# Shaping a nanobody against a PqqD family protein

The surface covered by the nanobody combined an exposed strand edge with a neighbouring helical face, where hydrophobic side chains lay among charged ones. It belonged to a PqqD family protein from the Terrabacteria group.

Target sequence: MKIKEGFVLREIAGKAVVIAVGEASKTFHGMINLNSAGKDIWQGVADGLNEDEIAKRLTEIYEVDLETAKEDTHRLVQKMYEAGVVEG

Starting nanobody (VHH): QVQLVETGGGLVQAGGSLRLSCAASGNIFKEFSFGWYRQAPGKQRELVAAITTSGSTKYADSVQGRFTISRDNAKNAVYLQMNSLTPEDTAVYFCNAEFRMGGGFGFTLTYWGQGTQVTVSS

Predicted structure:
């Protein structure tokens, strides 16, 4: 899985925001706000990690067990697929 | 892809009523909360009404008792019934959809419609 071309992460007023640019903006009319943990999941996908690898990374950063991290990662990634931001 | 399209705006006499509709495309409607916002010229956008995934509602003080938000998950639609309109209700009205991931891993996905004009004449 990978971030679809045309989706960029920006810092606006200290908050992480994902927006569509270029051709992607013609089919995506939303805006995604992420906290620090959501940003780390986004970066994991952008780095080419799978969901299990992302979940493991989250357990190294946050006080979260692996099963919760896997569930949250999967749920977020599924929403990113449904929103048309992730492919593969 | 989620798209929101507002309809039902227009010109109405003071004391009159309008019903706004927001059609949501996509198959994720039931997991989203919805709201109606409005923006008058020279003012900031303000929340008018919101409805949760479970159907709980809240309203701005200025519209309480006059406006009713509802949702129809089978039709993927959200409505705003506006009664007893005054010129102060004149604004562009926007439909908003929000998915918020719970827990410590924050993700908020927000969509906005393009807006529909409501003009209330005296």
């Amino acid at each position: 899985m990978k971030i679809k071309e045309g989706f960029v992460l920006r810092e606006i007023a200290g908050k992480a925001v994902v927006i569509a640019v270029g051709e992607a903006s013609k089919t995506f009319h939303g805006m995604i706000n992420l906290n620090s943990a959501g940003k780390d999941i986004w970066q994991g996908v952008a780095d080419g990690l799978n969901e299990d690898e992302i979940a493991k990374r989250l357990t190294e950063i946050y006080e979260v067990d692996l099963e919760t991290a896997k569930e949250d990662t999967h749920r977020l990634v599924q929403k990113m697929y449904e929103a048309g931001v992730v492919e593969g | 892809q989620v798209q929101l399209v507002e309809t039902g705006g227009g010109l109405v006499q003071a004391g009159g009523s309008l019903r706004l509709s927001c059609a949501a495309s996509g198959n994720i409607f039931k997991e989203f909360s919805f709201g109606w916002y409005r923006q008058a010229p020279g003012k900031q956008r303000e929340l008018v009404a919101a409805i949760t995934t479970s159907g709980s509602t809240k309203y701005a003080d200025s519209v309480q008792g006059r406006f009713t938000i509802s949702r129809d998950n089978a039709k993927n639609a959200v409505y705003l019934q506006m009664n007893s309109l005054t010129p102060e209700d004149t604004a562009v009205y926007f439909c908003n959809a929000e998915f918020r991931m719970g827990g410590g891993f924050g993700f908020t996905l927000t969509y906005w419609g393009q807006g529909t004009q409501v003009t209330v004449s005296s």

Numbering is sequential along each chain, not by an antibody scheme. All structures and binding outcomes were computed, and none was measured.

At the start, the binder's CDR3 loop ran along the strand, with Gly106, Thr108 and Thr110 making backbone hydrogen bonds to target Asn35, Asn33 and Met31, respectively. Each candidate was made from the best design so far, called the baseline, and compared with it.

## F32Y and M101H

The candidate with F32Y in CDR1 and M101H in CDR3 scored above the starting design and became the baseline. Binder Phe32 had lacked a steady contact, whereas tyrosine hydrogen-bonded to target Glu82. Binder Met101 had rested against target Asp72 and Leu76; histidine hydrogen-bonded to Asp72 and lay against Arg75. Either new bond to an acidic residue may have helped.

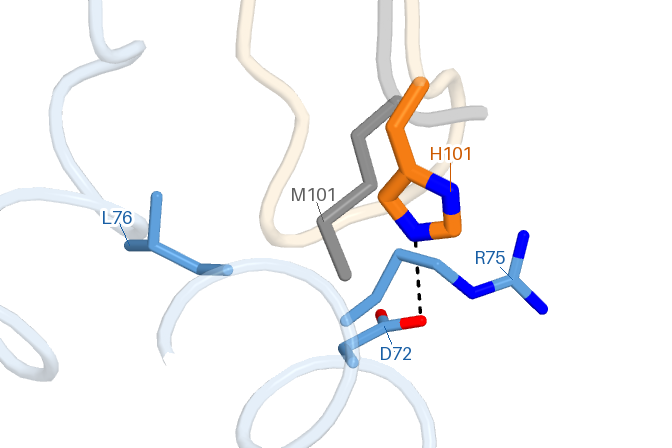
M101H, with the old side chain in gray, the new one in orange, and target Asp72, Arg75 and Leu76 in blue. These views use one predicted model apiece and draw its polar contacts as dashes; the description keeps to bonds found in a majority of the models.

## Y111M

Y111M, at the end of CDR3, was predicted to be beneficial and was carried forward. Both side chains touched target Phe28. Elsewhere, binder Val2 gained a backbone hydrogen bond to target Glu82, and binder Gln1 moved its packing from target Thr27 to Gly84. Flexible methionine perhaps preserved a hydrophobic contact while letting the binder's N-terminus settle.

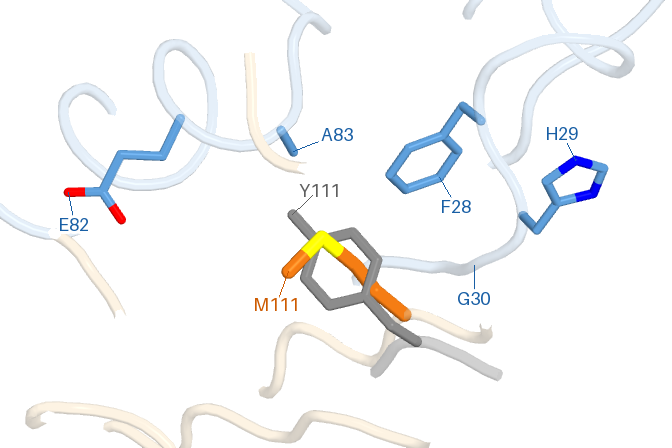
Y111M beside target Phe28, His29, Gly30, Glu82 and Ala83.

## H101F

With H101F, the candidate scored far below the baseline. Phenylalanine still reached target Asp72 and Arg75, but its ring could not hydrogen-bond to the aspartate. Binder Gly106 also lost its backbone pairing with target Asn35. Histidine's polar nitrogens apparently offered something a plain aromatic ring could not.

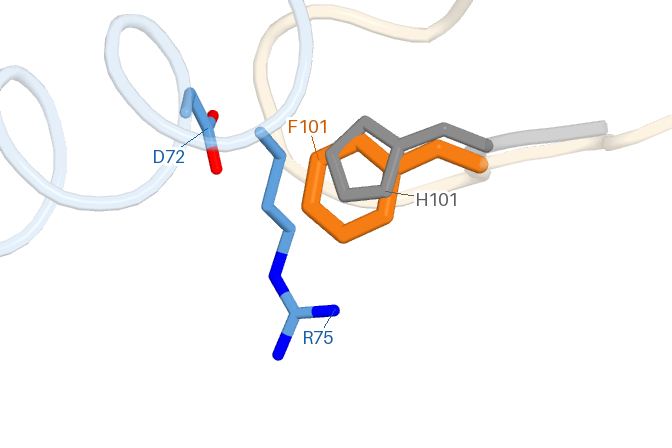
H101F with target Asp72 and Arg75.

## G106Y and T110I

Together, the CDR3 replacements G106Y and T110I were predicted to be strongly deleterious. They kept their backbone bonds to target Asn35 and Met31, and isoleucine added packing against Met31. However, binder Phe107 lost contact with target Ile32, as did binder Met111 with target Phe28. Those losses may have outweighed the gain, though neither replacement was tested alone.

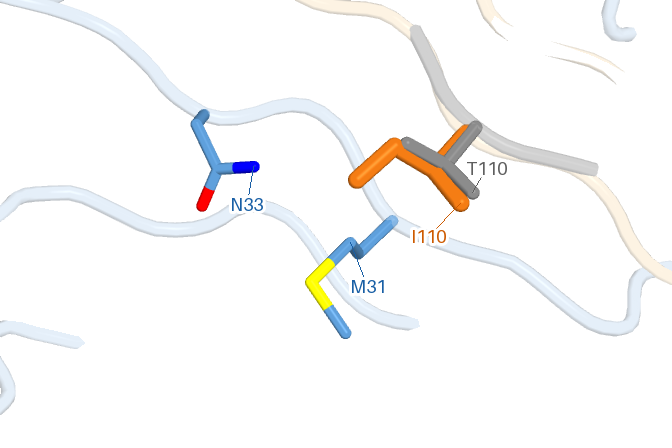
T110I near target Met31 and Asn33.

## E31K and F107T

Combining E31K in CDR1 with F107T in CDR3 gave a candidate that scored far below the baseline. Binder Glu31 had formed a salt bridge with target Lys79, which the new lysine only grazed. Binder Phe107 had covered target Ile32, Arg75, Leu76 and Lys79, while the small threonine made only glancing contacts in a shifted pose. Lost charge pairing and lost hydrophobic bulk were both plausible causes.

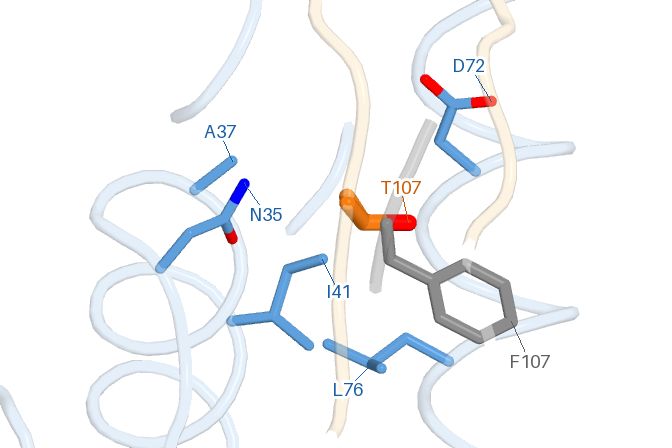
F107T with target Asn35, Ala37, Ile41, Asp72 and Leu76, the old binder overlaid on the new pose.

## G104S and F105L

The prediction for G104S with F105L, neighbours in CDR3, was strongly deleterious. Binder Phe105 had occupied a pocket formed by target Ala37, Ile41, Leu58, Tyr62, Val64 and Asp72. Of these, leucine retained only Leu58 and Asp72, suggesting that it underfilled the space. Serine, meanwhile, lost the glycine's backbone hydrogen bond to target Asn35.

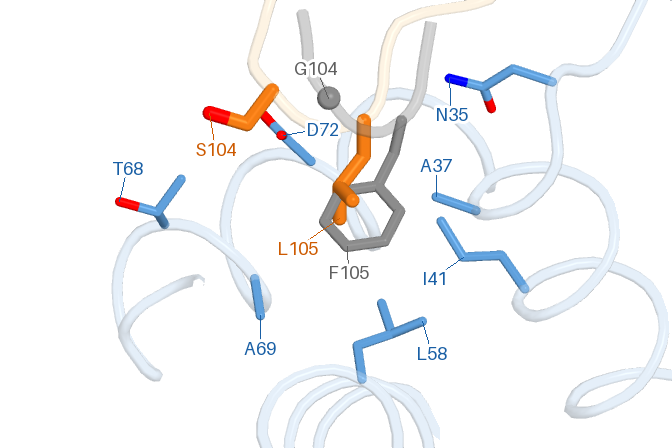
G104S and F105L among target Asn35, Ala37, Ile41, Leu58, Thr68 and Asp72.

## F105Q and T108I

The candidate carrying F105Q and T108I scored far below the baseline. Glutamine packed against only Ala37 and Tyr62 in the target's pocket, although its backbone bonded to Asp72. Binder residue 108 exchanged its pairing with target Asn33 for a bond to Asn35, and the pose moved. A polar amide probably suited the pocket poorly, but the disturbed strand could also explain the result.

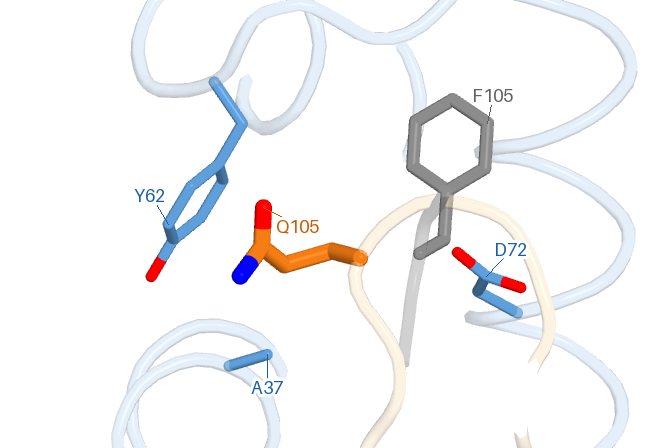
F105Q with target Ala37, Tyr62 and Asp72, the old binder overlaid on the new pose.

## M111N

M111N was predicted to be highly deleterious. Methionine had leaned on target Phe28, but the new complex could not be modelled reliably enough to read its contacts. Since tyrosine and methionine both reached that ring, asparagine may have been too short and polar.

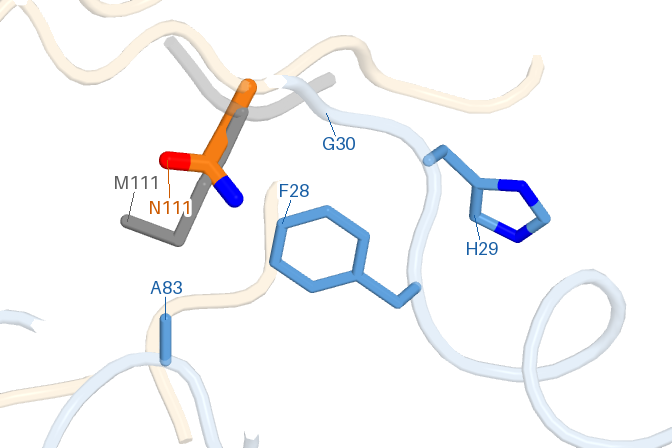
M111N with target Phe28, His29, Gly30 and Ala83.

## T108I

On its own, T108I scored far below the baseline. The backbone again bonded to target Asn35 instead of Asn33 as the pose shifted, and binder Gly104 and Gly106 lost their bonds to Asn35. Both side chains are beta-branched, so threonine's hydroxyl or smaller size probably helped keep the strands aligned.

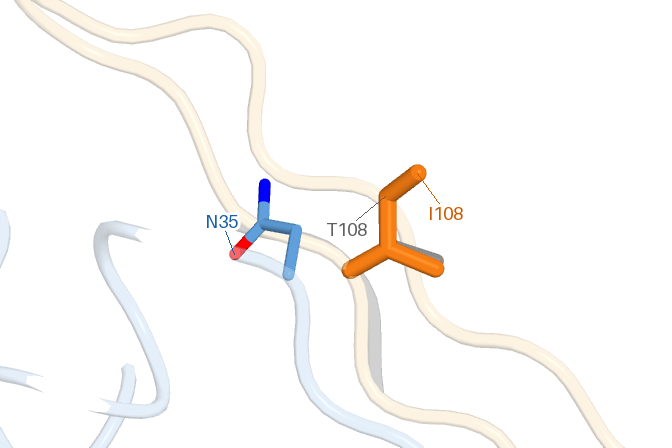
T108I with target Asn35, the old binder overlaid on the new pose.

## F107Q

The F107Q candidate scored below the baseline. In a shifted pose, glutamine kept contact with target Leu76 but left Ile32, Arg75 and Lys79 for Ala37, Ile41 and Asp72, hydrogen-bonding to the Asp72 backbone. Binder Gly106 and Thr108 both lost their backbone pairing. The phenyl ring seemed to help anchor the loop beside the target strand.

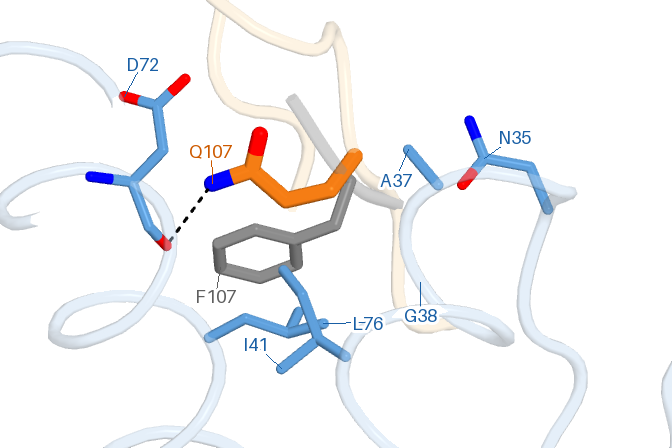
F107Q with target Ala37, Ile41, Asp72 and Leu76, the old binder overlaid on the new pose.

## Y32R and H101R

Introducing Y32R and H101R was predicted to be strongly deleterious. The former hydrogen bonds to target Glu82 and Asp72 became salt bridges, but binder Arg32 also lay near target Lys79, and binder Arg101 near target Arg75. The pose changed, and backbone bonds to target Asn35 disappeared. With acids and bases so close on this helix, repulsion may have offset the attraction.

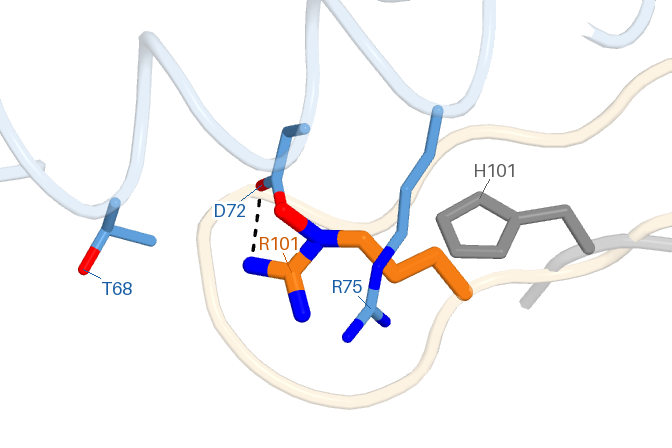
H101R beside target Thr68, Asp72 and Arg75.

## T108P and L109I

Paired in CDR3, T108P and L109I scored far below the baseline. Binder Thr108 had bonded to target Asn33, and binder Leu109 had touched target Phe28, Ile32 and Ala83. No dependable pose emerged for comparison. Proline lacks the backbone NH used in strand pairing, making it a reasonable suspect, although isoleucine's different branching could have contributed.

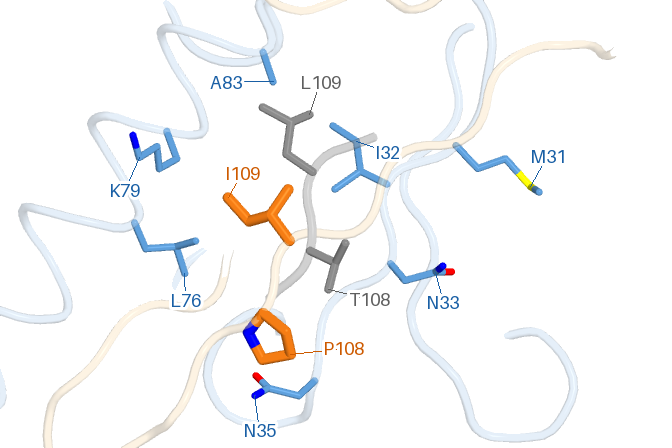
T108P and L109I with target Met31, Ile32, Asn33, Asn35 and Ala83.

## I28R

In CDR1, I28R was predicted to be highly deleterious. Isoleucine had rested against target Glu82; arginine formed a salt bridge with it and touched target Gln78, but also approached target Arg75. Binder His101 lost contact with Arg75, and binder Phe105 with target Ile41. Repulsion and the altered CDR3 packing possibly cost more than the bridge supplied.

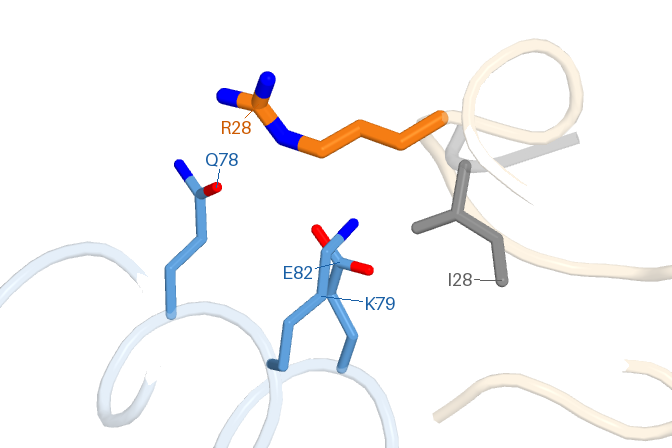
I28R near target Gln78, Lys79 and Glu82.

## F99R and T110Y

With F99R and T110Y in CDR3, the design scored far below the baseline. Binder Phe99 had lain against target Arg75 and Lys79, while binder Thr110 had paired with target Met31. Arginine beside two positive side chains might have been unfavorable, but the new pose was too uncertain to identify a cause.

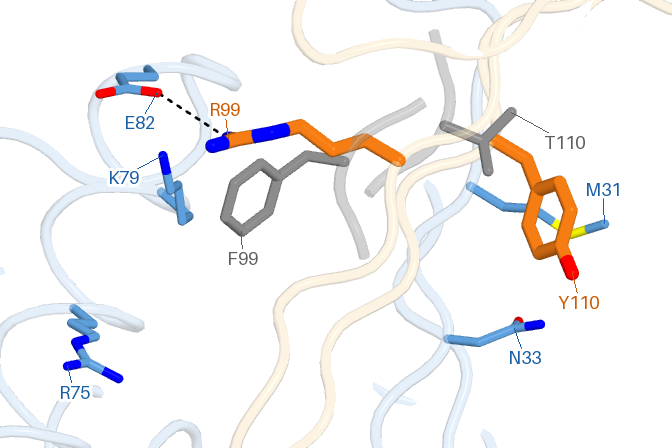
F99R and T110Y with target Met31, Asn33, Arg75, Lys79 and Glu82.

## G104P

The G104P candidate scored above the baseline and took its place. Proline kept glycine's backbone hydrogen bond to target Asn35 and added contact with target Thr68. Next door, binder Phe105 gained packing against target Ala69 and a backbone bond to target Asp72. Proline restricts backbone rotation, and here it may have steadied a loop shape that seated the phenyl ring well.

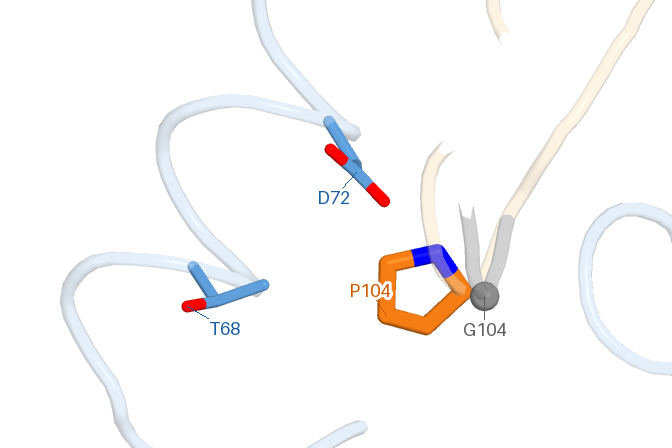
G104P beside target Thr68 and Asp72.

## F99D and T108L

F99D together with T108L was predicted to be strongly deleterious. Aspartate traded phenylalanine's packing against target Arg75 and Lys79 for a salt bridge to Lys79, while leucine retained the backbone pairing with target Asn33. Binder Tyr32 and His101 lost their hydrogen bonds to target Glu82 and Asp72. The damage appeared to lie along the helix, though either replacement could have caused it.

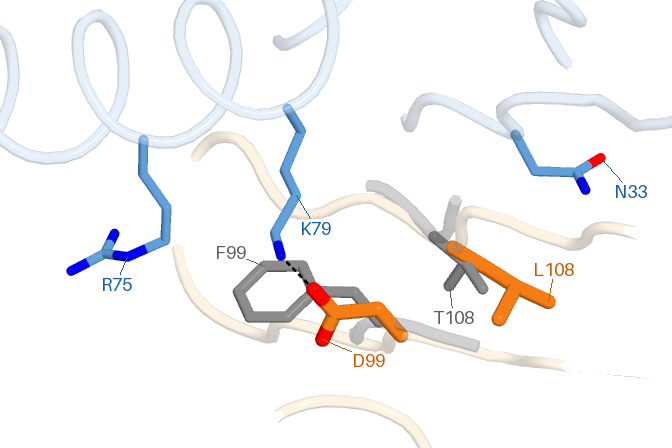
F99D and T108L with target Asn33, Arg75 and Lys79.

## F105Y

F105Y scored far below the baseline. Tyrosine kept most of the pocket contacts but lost those with target Gly38 and Ala69, along with the backbone bond to target Asp72. The largely hydrophobic pocket probably had little room for a hydroxyl, which is also costly to bury without a partner.

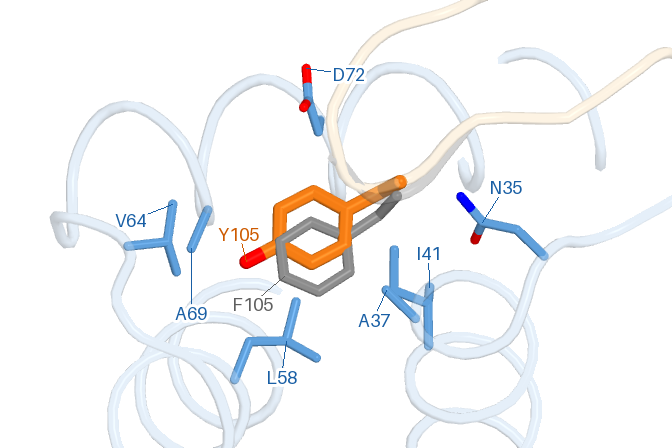
F105Y among target Ala37, Ile41, Leu58, Val64, Ala69 and Asp72.

## The resulting design

The best design carried F32Y, M101H, G104P and Y111M. It scored far above the starting nanobody, and its interface was predicted with confidence.

Final sequence: QVQLVETGGGLVQAGGSLRLSCAASGNIFKEYSFGWYRQAPGKQRELVAAITTSGSTKYADSVQGRFTISRDNAKNAVYLQMNSLTPEDTAVYFCNAEFRHGGPFGFTLTMWGQGTQVTVSS

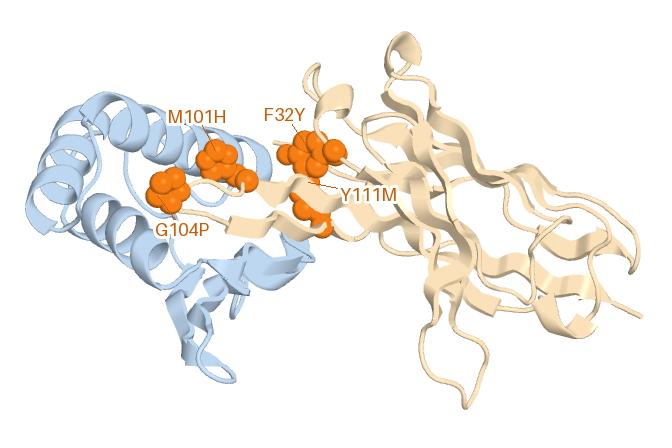
The whole final complex, with the target pale blue, the binder pale orange and the side chains that differ from the start as orange spheres.

## What this target wanted from a binder

The predictions favored a CDR3 whose Gly106, Thr108 and Thr110 paired with the target backbone, with hydrophobic side chains alternating alongside them. Phenylalanine was preferred to every alternative tried at binder positions 105 and 107, while Leu109 and a flexible, nonpolar Met111 covered target Phe28. Proline suited binder position 104, and small, polar threonine suited 108.

Along the target's charged helix, the favored design used hydrogen-bonding rings, binder His101 and Tyr32, to meet target Asp72 and Glu82, although Tyr32 was never tested in isolation. It also kept the packing of binder Ile28 and Phe99 and the salt bridge from binder Glu31 to target Lys79.

The predictions argued against smaller or more polar residues at binder positions 105 and 107, a short polar residue at 111, and disturbing the strand alignment. They also discouraged adding charges opposite the helix, since every candidate that gained a salt bridge there scored far below its baseline.